# Fitting a minibinder to an archaeal peptidase domain

A leucine lay at the heart of this site, on a strand of a peptidase A2 domain-containing protein from unclassified Euryarchaeota. It offered its backbone to one helix of a 93-residue minibinder and its side chain to another.

The target: MGRQYVFIKLCNKERCVKNVKALIDTGSDLTIISSNTAKQLGYTPNSKMREWMASDKEPQLSPIFEEISLELGKPYTAKEKIEYVVVDDKPLDISEGEDMVIGLDFIQKVGMNIRVKRE

The starting binder: SEDARYVRYMLRNLVQQARIMGDKETEKFFERELKKAKKIEAAGLPDDVEELLEILRDVNKVVKESGSEHYRQILEVFVRRLPSKELREILNQ

Predicted complex (target, then binder):
Amino acid sequence: MGRQYVFIKLCNKERCVKNVKALIDTGSDLTIISSNTAKQLGYTPNSKMREWMASDKEPQLSPIFEEISLELGKPYTAKEKIEYVVVDDKPLDISEGEDMVIGLDFIQKVGMNIRVKRE
Amino acid sequence: SEDARYVRYMLRNLVQQARIMGDKETEKFFERELKKAKKIEAAGLPDDVEELLEILRDVNKVVKESGSEHYRQILEVFVRRLPSKELREILNQ
């Protein structure tokens, strides 16, 4: 089974980045963006960090970027604000232009809203 | 060793954090220490505590001198999980 990608729009208030290539990953509890994408959205380092597990059970500790809006187009057609995203390049294939992993925190929000709406 | 593997994990996270912060000189330092940890892990020696302790002392010194809470949190979280008690005690230095 191949990897599933979507292109997403991310916003920090009025500062937005379009066409972010995002891997949909049900194996990740958390949504993760690249450091370059975070910089484009106006991220400035702070002391808030989140521990998480990579898919190979490697423990990680990474900074977070709070209050990001995510917008998906069809077929999901969702716009949601999530409490935070993790900033970390390690799980991303930057050389292939992959700047985001969409994890269960967002997938469950979007999938449940979309399924209820369309059924 | 399992100690060496976790020291490698710690250093990978430190390199990434330095990169995120734009702290290029510290990033280069962590990368050099990461290379050392990888060599120690690859050697597969039954007792690599002394070699790993040297790395941890150097890293701990740089983390303290930086004043970075991000680096401090990474060091603390990973070192507390090391199997070797002698290595874990670096946090008291």
């Amino acid at each position: 089974m191949g990897r599933q990608y979507v292109f997403i729009k991310l916003c920090n208030k009025e500062r937005c980045v379009k066409n972010v290539k995002a891997l949909i990953d049900t194996g990740s509890d958390l949504t993760i963006i690249s450091s370059n994408t975070a910089k484009q959205l106006g991220y400035t380092p702070n002391s808030k960090m989140r521990e998480w597990m990579a898919s190979d059970k490697e423990p990680q500790l990474s900074p977070i970027f709070e209050e990001i809006s995510l917008e998906l187009g069809k077929p999901y057609t969702a716009k949601e604000k999530i409490e935070y995203v993790v900033v970390d390049d390690k799980p991303l294939d930057i050389s292939e232009g992959e700047d985001m992993v969409i994890g269960l925190d967002f997938i469950q929000k979007v999938g449940m809203n979309i399924r209820v709406k369309r059924e | 060793s399992e100690d060496a593997r976790y020291v490698r994990y710690m250093l990978r996270n430190l390199v990434q954090q330095a990169r995120i912060m734009g702290d290029k000189e510290t990033e280069k330092f962590f990368e050099r220490e990461l290379k050392k940890a990888k060599k120690i892990e690859a050697a597969g020696l039954p007792d690599d505590v002394e070699e790993l302790l040297e790395i941890l002392r150097d890293v701990n010194k740089v983390v303290k001198e930086s004043g970075s809470e991000h680096y401090r949190q990474i060091l603390e979280v990973f070192v507390r999980r090391l199997p070797s008690k002698e290595l874990r005690e670096i946090l008291n230095q």

Every structure and binding effect here was computed, and none was measured.

That leucine was target L61. Binder helix 1 followed its strand and reached the acidic target loop at D88 and D89, while helix 4 lay beside target N46, S47 and M49. Each mutant of the binder was made from, and compared with, the best design so far.

## N13I and R81N

Binder N13 hydrogen-bonded to the backbone of target L61, and R81 formed a salt bridge with target E51. With N13I and R81N, predicted affinity fell sharply, and the binder could not be placed reliably. Isoleucine's side chain cannot hydrogen-bond and asparagine has no charge, so either loss may have mattered.

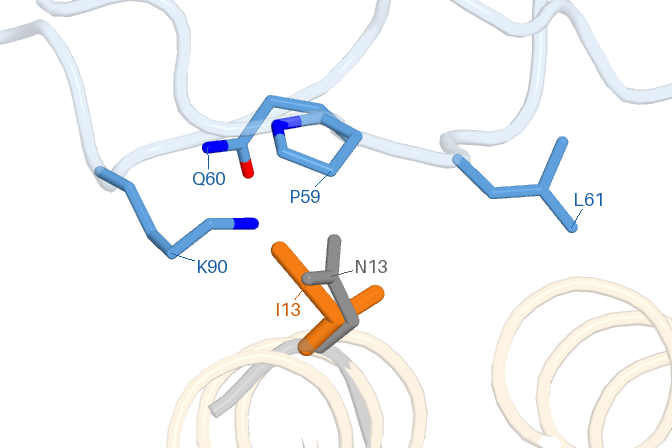
N13I overlaid on the earlier pose, old side chain gray and new orange, with target Q60 and L61 in blue. Here and below, any dashes link polar atoms that lie close in one sampled model; the text follows the consensus of the predictions, so the two can differ.

## Q16Y and V77H

Q16Y replaced a glutamine hydrogen-bonded to target D89, and V77H a valine resting on target L61. Computed binding went down, leaving the arrangement uncertain. Perhaps polar histidine suited the leucine poorly, or tyrosine crowded the loop.

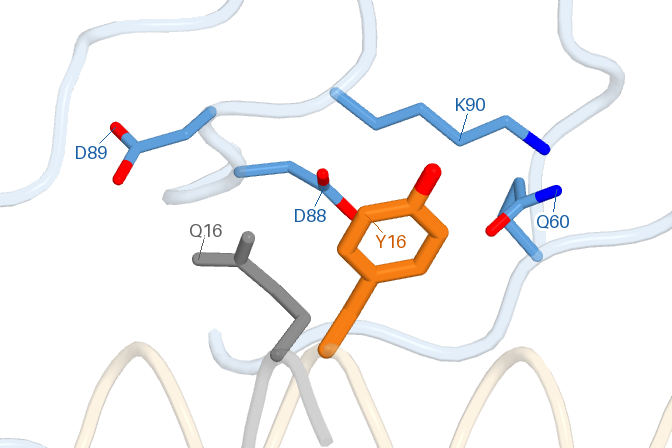
Q16Y beside target D88, D89 and K90.

## R12Q and I74F

Binder R12 paired with target E58, while I74 leaned on target M49 and L61. The predicted effect of R12Q with I74F was negative. No dependable structure emerged, so lost charge and excess bulk remained guesses.

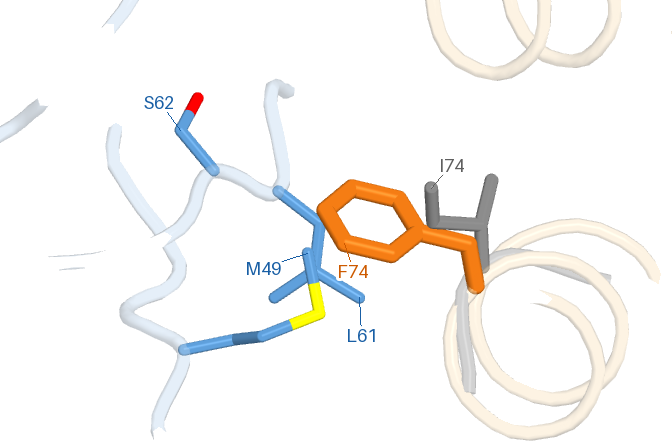
I74F overlaid on the earlier pose, near target M49 and L61.

## A42K, E69P and V77F

Binder A42 had no lasting partner, E69 touched target S47, and V77 touched target L61. Together, A42K, E69P and V77F were predicted to stabilize the complex greatly, and all were carried forward.

Neither K42 nor P69 kept a steady contact, but F77 spanned target E51 and L61. Elsewhere, binder R12 gained bonds to target Q60 and D88. The ring's broader surface was a plausible cause, though its contribution was not isolated.

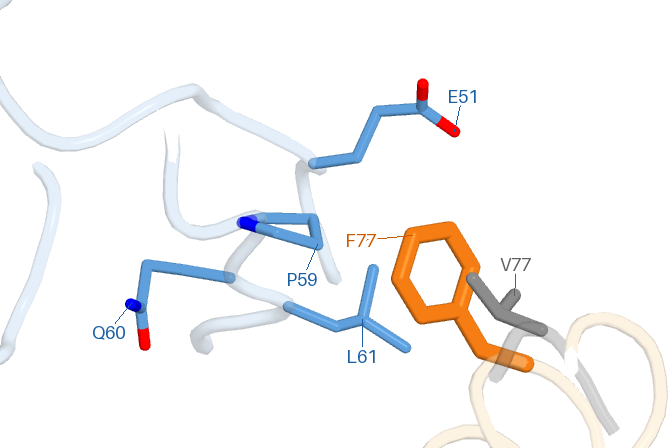
V77F beside target E51 and L61.

## I20V and V49K

I20V trimmed a side chain nestled among target S35, Y43, P63 and V87; V49K changed a helix 3 residue with no regular partner. Predicted affinity rose, making this the best design so far. V20 kept those neighbours except target P63, K49 stayed unengaged, and binder Q16 gained a hydrogen bond to target S35. Smaller valine may have let the helix settle better.

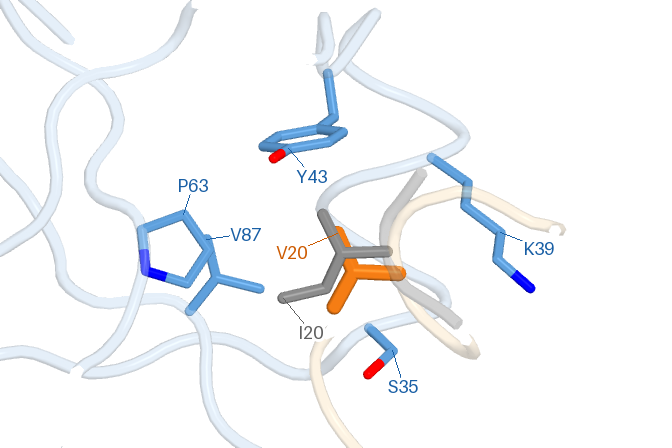
I20V among target S35, Y43, P63 and V87.

## Q16R, Q17F and F77Y

Binder Q16 hydrogen-bonded to target S35 and D89, Q17 to target Y43, and F77 covered target E51 and L61. Q16R, Q17F and F77Y sent computed binding steeply down. R16 bonded to target Q60 and D88, F17 met target P63, and Y77 hydrogen-bonded to target E51. However, binder N13 lost target Q60, and R19 lost target S35 and D89, suggesting that new contacts displaced better ones.

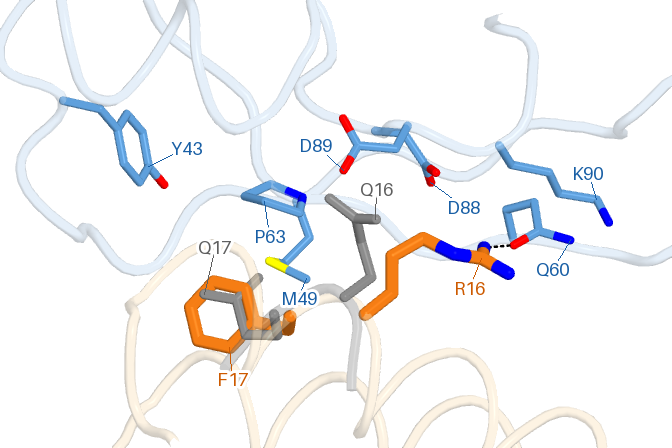
Q16R and Q17F near target Q60, P63 and D88.

## Q16K, R19F and I74V

Binder Q16 and R19 both engaged target S35 and D89, and I74 bridged target M49 and L61. Q16K, R19F and I74V were predicted to diminish binding severely. K16 turned to target L61, S62 and D88, F19 gave up the salt bridge to target D89, and V74 reached only target M49. Weaker hold on both loop and leucine was a likely reason.

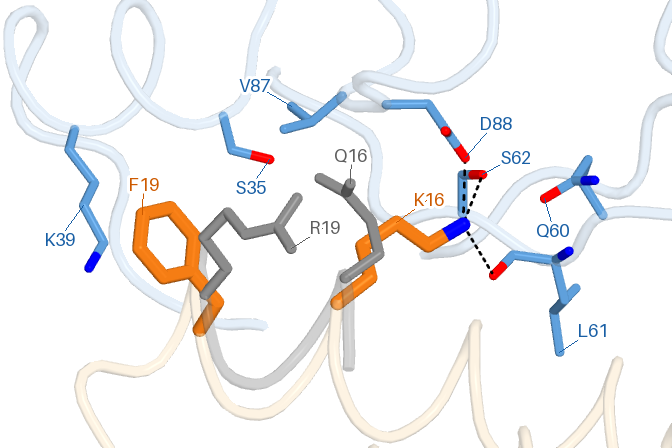
Q16K and R19F near target S35, K39 and D88.

## N13L and H70Y

N13L removed hydrogen bonds to target Q60 and L61. H70Y replaced a histidine bonded to target Y43 and the backbone of target P45 and S47. The predicted effect was strongly negative, with no trustworthy placement. Leucine may have left the strand's polar groups unsatisfied.

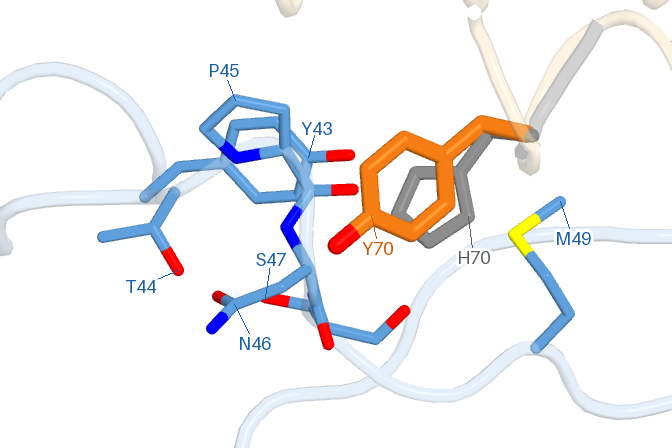
H70Y overlaid on the earlier pose, near target Y43, P45 and S47.

## R8I, N13G and F77M

Binder R8 grazed target E58, N13 held target Q60 and L61, and F77 lay over target E51 and L61. After R8I, N13G and F77M, predicted affinity plunged and the docking became uncertain. Glycine could have both erased hydrogen bonds and loosened the helix.

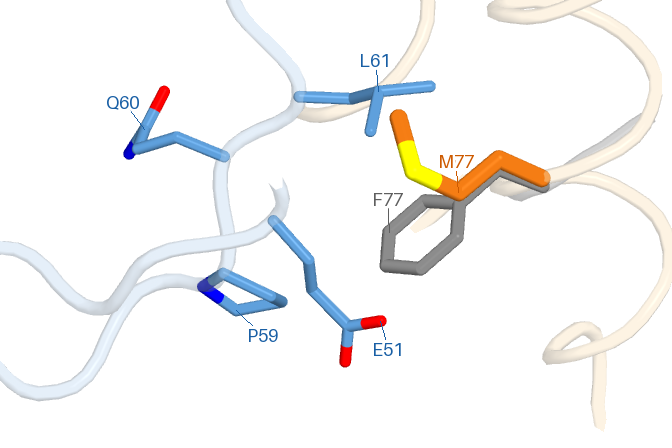
F77M overlaid on the earlier pose, near target E51 and L61.

## R19E and I74R

R19E reversed a charge paired with target D89, and I74R put a charge where isoleucine had met target M49 and L61. This pair was predicted to destabilize the complex greatly. The geometry was unresolved, but repulsion at the acidic loop and a buried charge were both plausible.

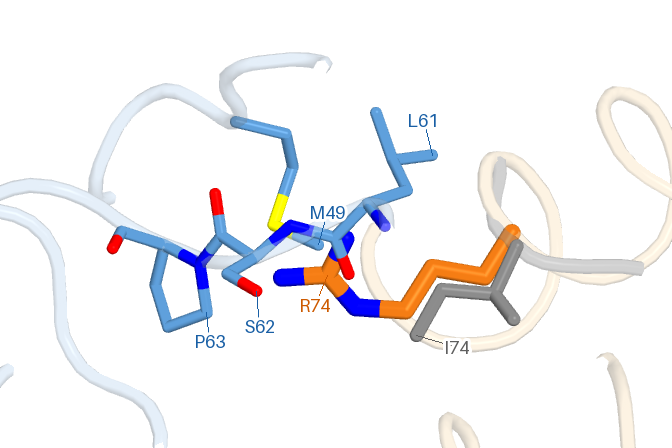
I74R overlaid on the earlier pose, near target M49 and L61.

## V20Q and I74F

Binder V20 sat against target S35, Y43 and V87, and I74 against target M49 and L61. Computed binding dropped far with V20Q and I74F, and no clear binding mode appeared. Glutamine may have been too polar, or phenylalanine too large.

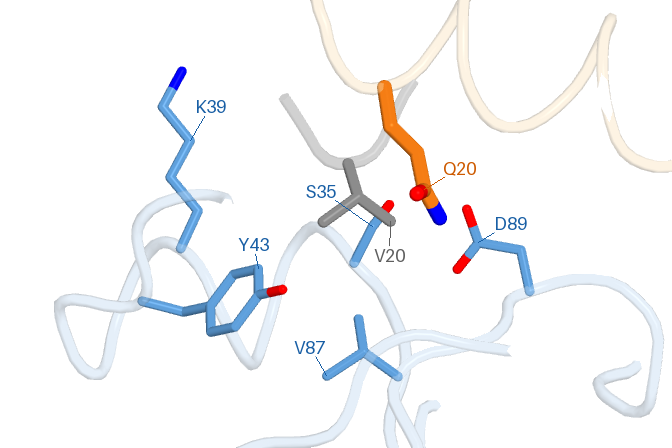
V20Q among target S35, Y43 and V87.

## Y9W, Q16D and F78Y

Binder Y9 and F78 both touched target P59, while Q16 lay along target D88 and D89. Y9W, Q16D and F78Y had a large negative predicted effect. Contacts could not be assigned, though aspartate beside two target aspartates suggested repulsion.

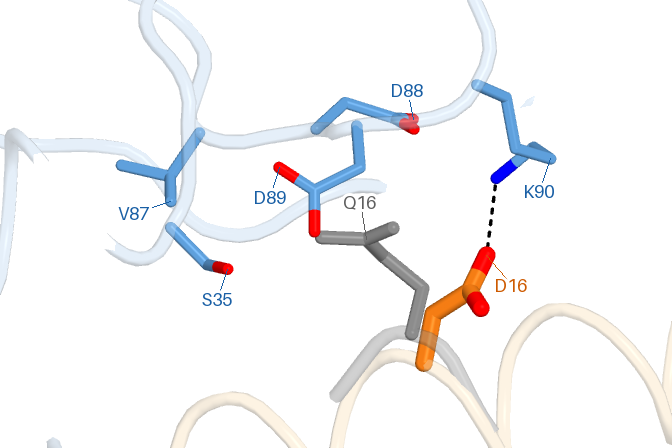
Q16D beside target D88 and D89.

## R12F and H70Y

Binder R12 engaged target Q60, D88 and K90, and H70 gripped the target loop around S47. With R12F and H70Y, predicted affinity fell heavily, and the binder's position was doubtful. Phenylalanine could not supply arginine's polar bonds, and tyrosine may have fitted the loop badly.

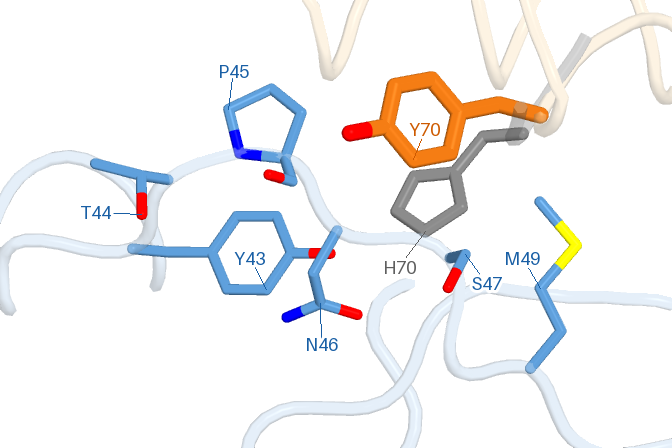
H70Y beside target Y43, P45 and S47.

## R8E and I74V

R8E reversed a charge that skimmed target E58, and I74V shortened the side chain on target M49 and L61. Computed binding went down markedly. E8 found no stable partner, V74 only brushed its neighbours, and binder R12 left target Q60 and D88 for E58. Thinner packing or that rearrangement could have been responsible.

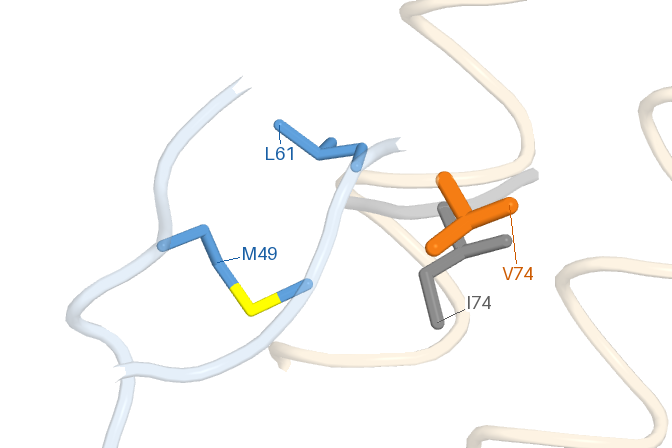
I74V beside target M49 and L61.

## Y6V and Q16K

Binder Y6 lightly touched target P59, and Q16 hydrogen-bonded to target S35 and D89. Y6V with Q16K was predicted to diminish binding. V6 lost touch, and K16 formed salt bridges with target D88 and D89, while binder R12 lost target Q60, D88 and K90. Lysine perhaps competed with arginine for the acidic loop.

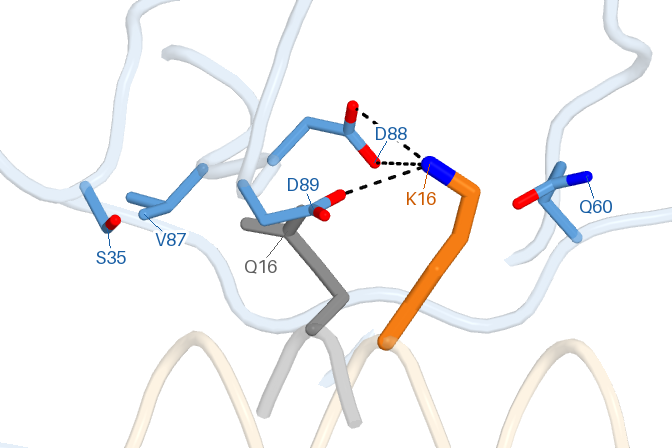
Q16K beside target D88 and D89.

## M21F and R81I

Binder M21 made only glancing contact with target Y43, as did R81 with target E51. The predicted effect of M21F and R81I was sharply negative. F21 met target P45, I81 had no steady partner, and binder Q16, R19 and V20 each lost a contact. The ring might have nudged helix 1 aside.

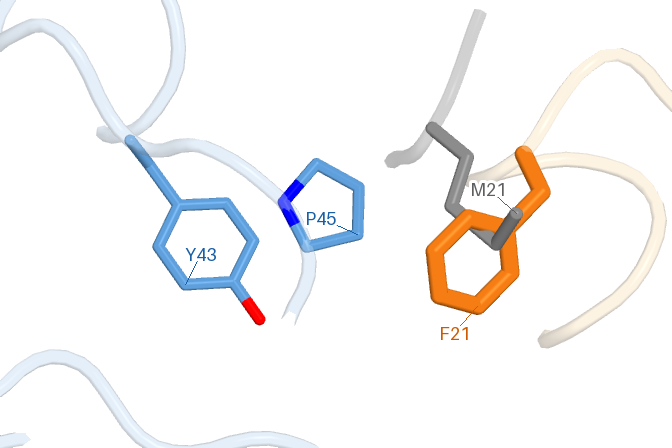
M21F beside target Y43 and P45.

## R8F, M21I and F78Y

Binder R8 and M21 brushed target E58 and Y43 respectively, and F78 rested on target P59. R8F, M21I and F78Y were predicted to destabilize the complex substantially. F8 was unengaged, I21 reached target P45, and Y78 hydrogen-bonded to target Q60. Binder R12 lost target Q60 and D88, possibly displaced by the new hydroxyl.

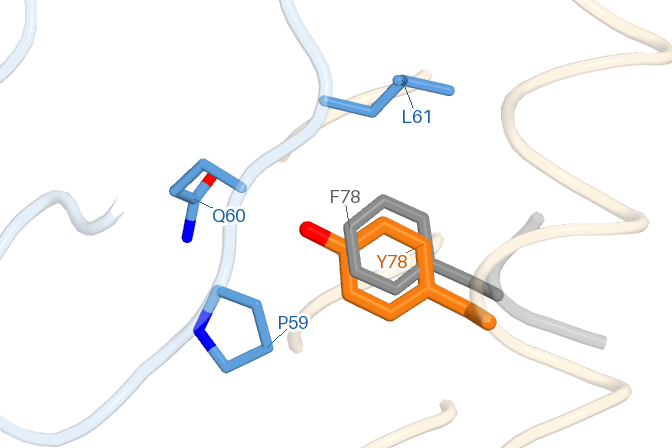
F78Y beside target P59, Q60 and L61.

## R12H and N13L

R12H and N13L changed two partners of target Q60, which also held target D88 and L61 respectively. Predicted affinity fell a long way, without a credible docked structure. Disruption of this shared polar network seemed the likeliest explanation.

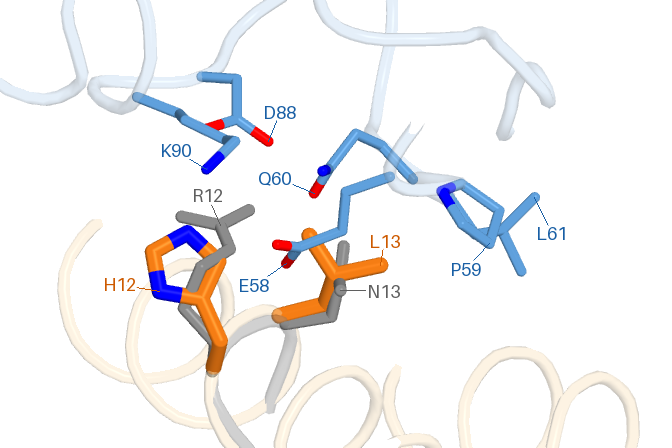
N13L and R12H overlaid on the earlier pose, near target Q60, L61 and D88.

## K64A and H70E

Binder K64 had no consistent contact, while H70 hydrogen-bonded to target Y43, P45 and S47. With K64A and H70E, computed binding went up, and both mutations were kept. A64 remained uninvolved. E70 lost target Y43 but bonded to the backbone of target N46 and S47, still lying against target P45 and M49. A carboxylate accepts hydrogen bonds well from backbone amides, which may explain the gain, although K64A could have contributed.

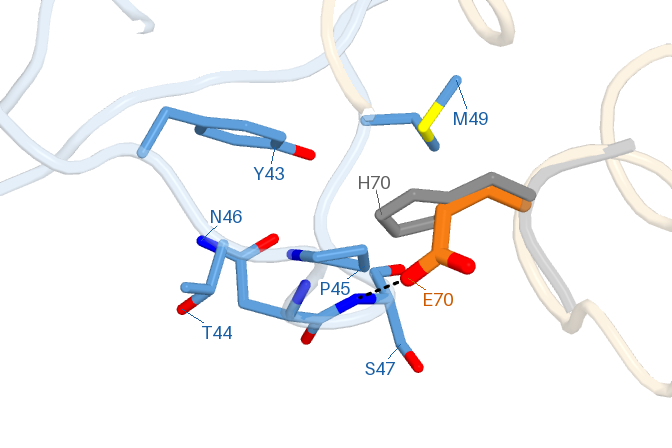
H70E beside target P45, N46, S47 and M49.

## I20V, A42K, V49K, K64A, E69P, H70E and V77F together

The overall best design carried these seven mutations, with a confidently modelled interface and predicted binding far above the start.

Its sequence: SEDARYVRYMLRNLVQQARVMGDKETEKFFERELKKAKKIEKAGLPDDKEELLEILRDVNKVVAESGSPEYRQILEFFVRRLPSKELREILNQ

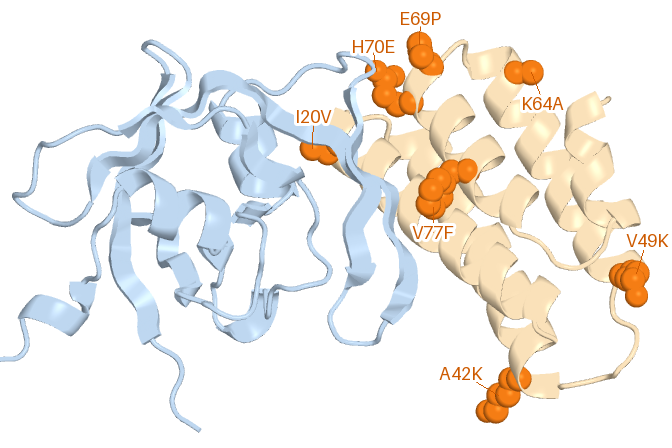
The final complex, target pale blue and binder pale orange, with side chains changed from the start as orange spheres.

So what did this target want? Mutations always came in groups, so preferences at single positions remained inferences.

On binder helix 1, the predictions favored a polar network: R12 joining target Q60 and D88, N13 bonding to target Q60 and the L61 backbone, and neutral Q16 with positive R19 at target D89. Small, nonpolar V20 suited target Y43 and V87, and aromatic Y9 covered target P59.

On helix 4, they favored a hydrogen-bond acceptor, E70, at the backbone of target N46 and S47, aliphatic I74 on target M49, and the plain rings of F77 and F78 over target L61 and P59.

The predictions went against mutants that replaced binder R12, N13 or Q16, removed the positive charge at 19, resized or charged I74, or put tyrosine at 70, 77 or 78. They also disfavored new salt bridges and hydrogen bonds that came at the expense of the network around target Q60 and D88.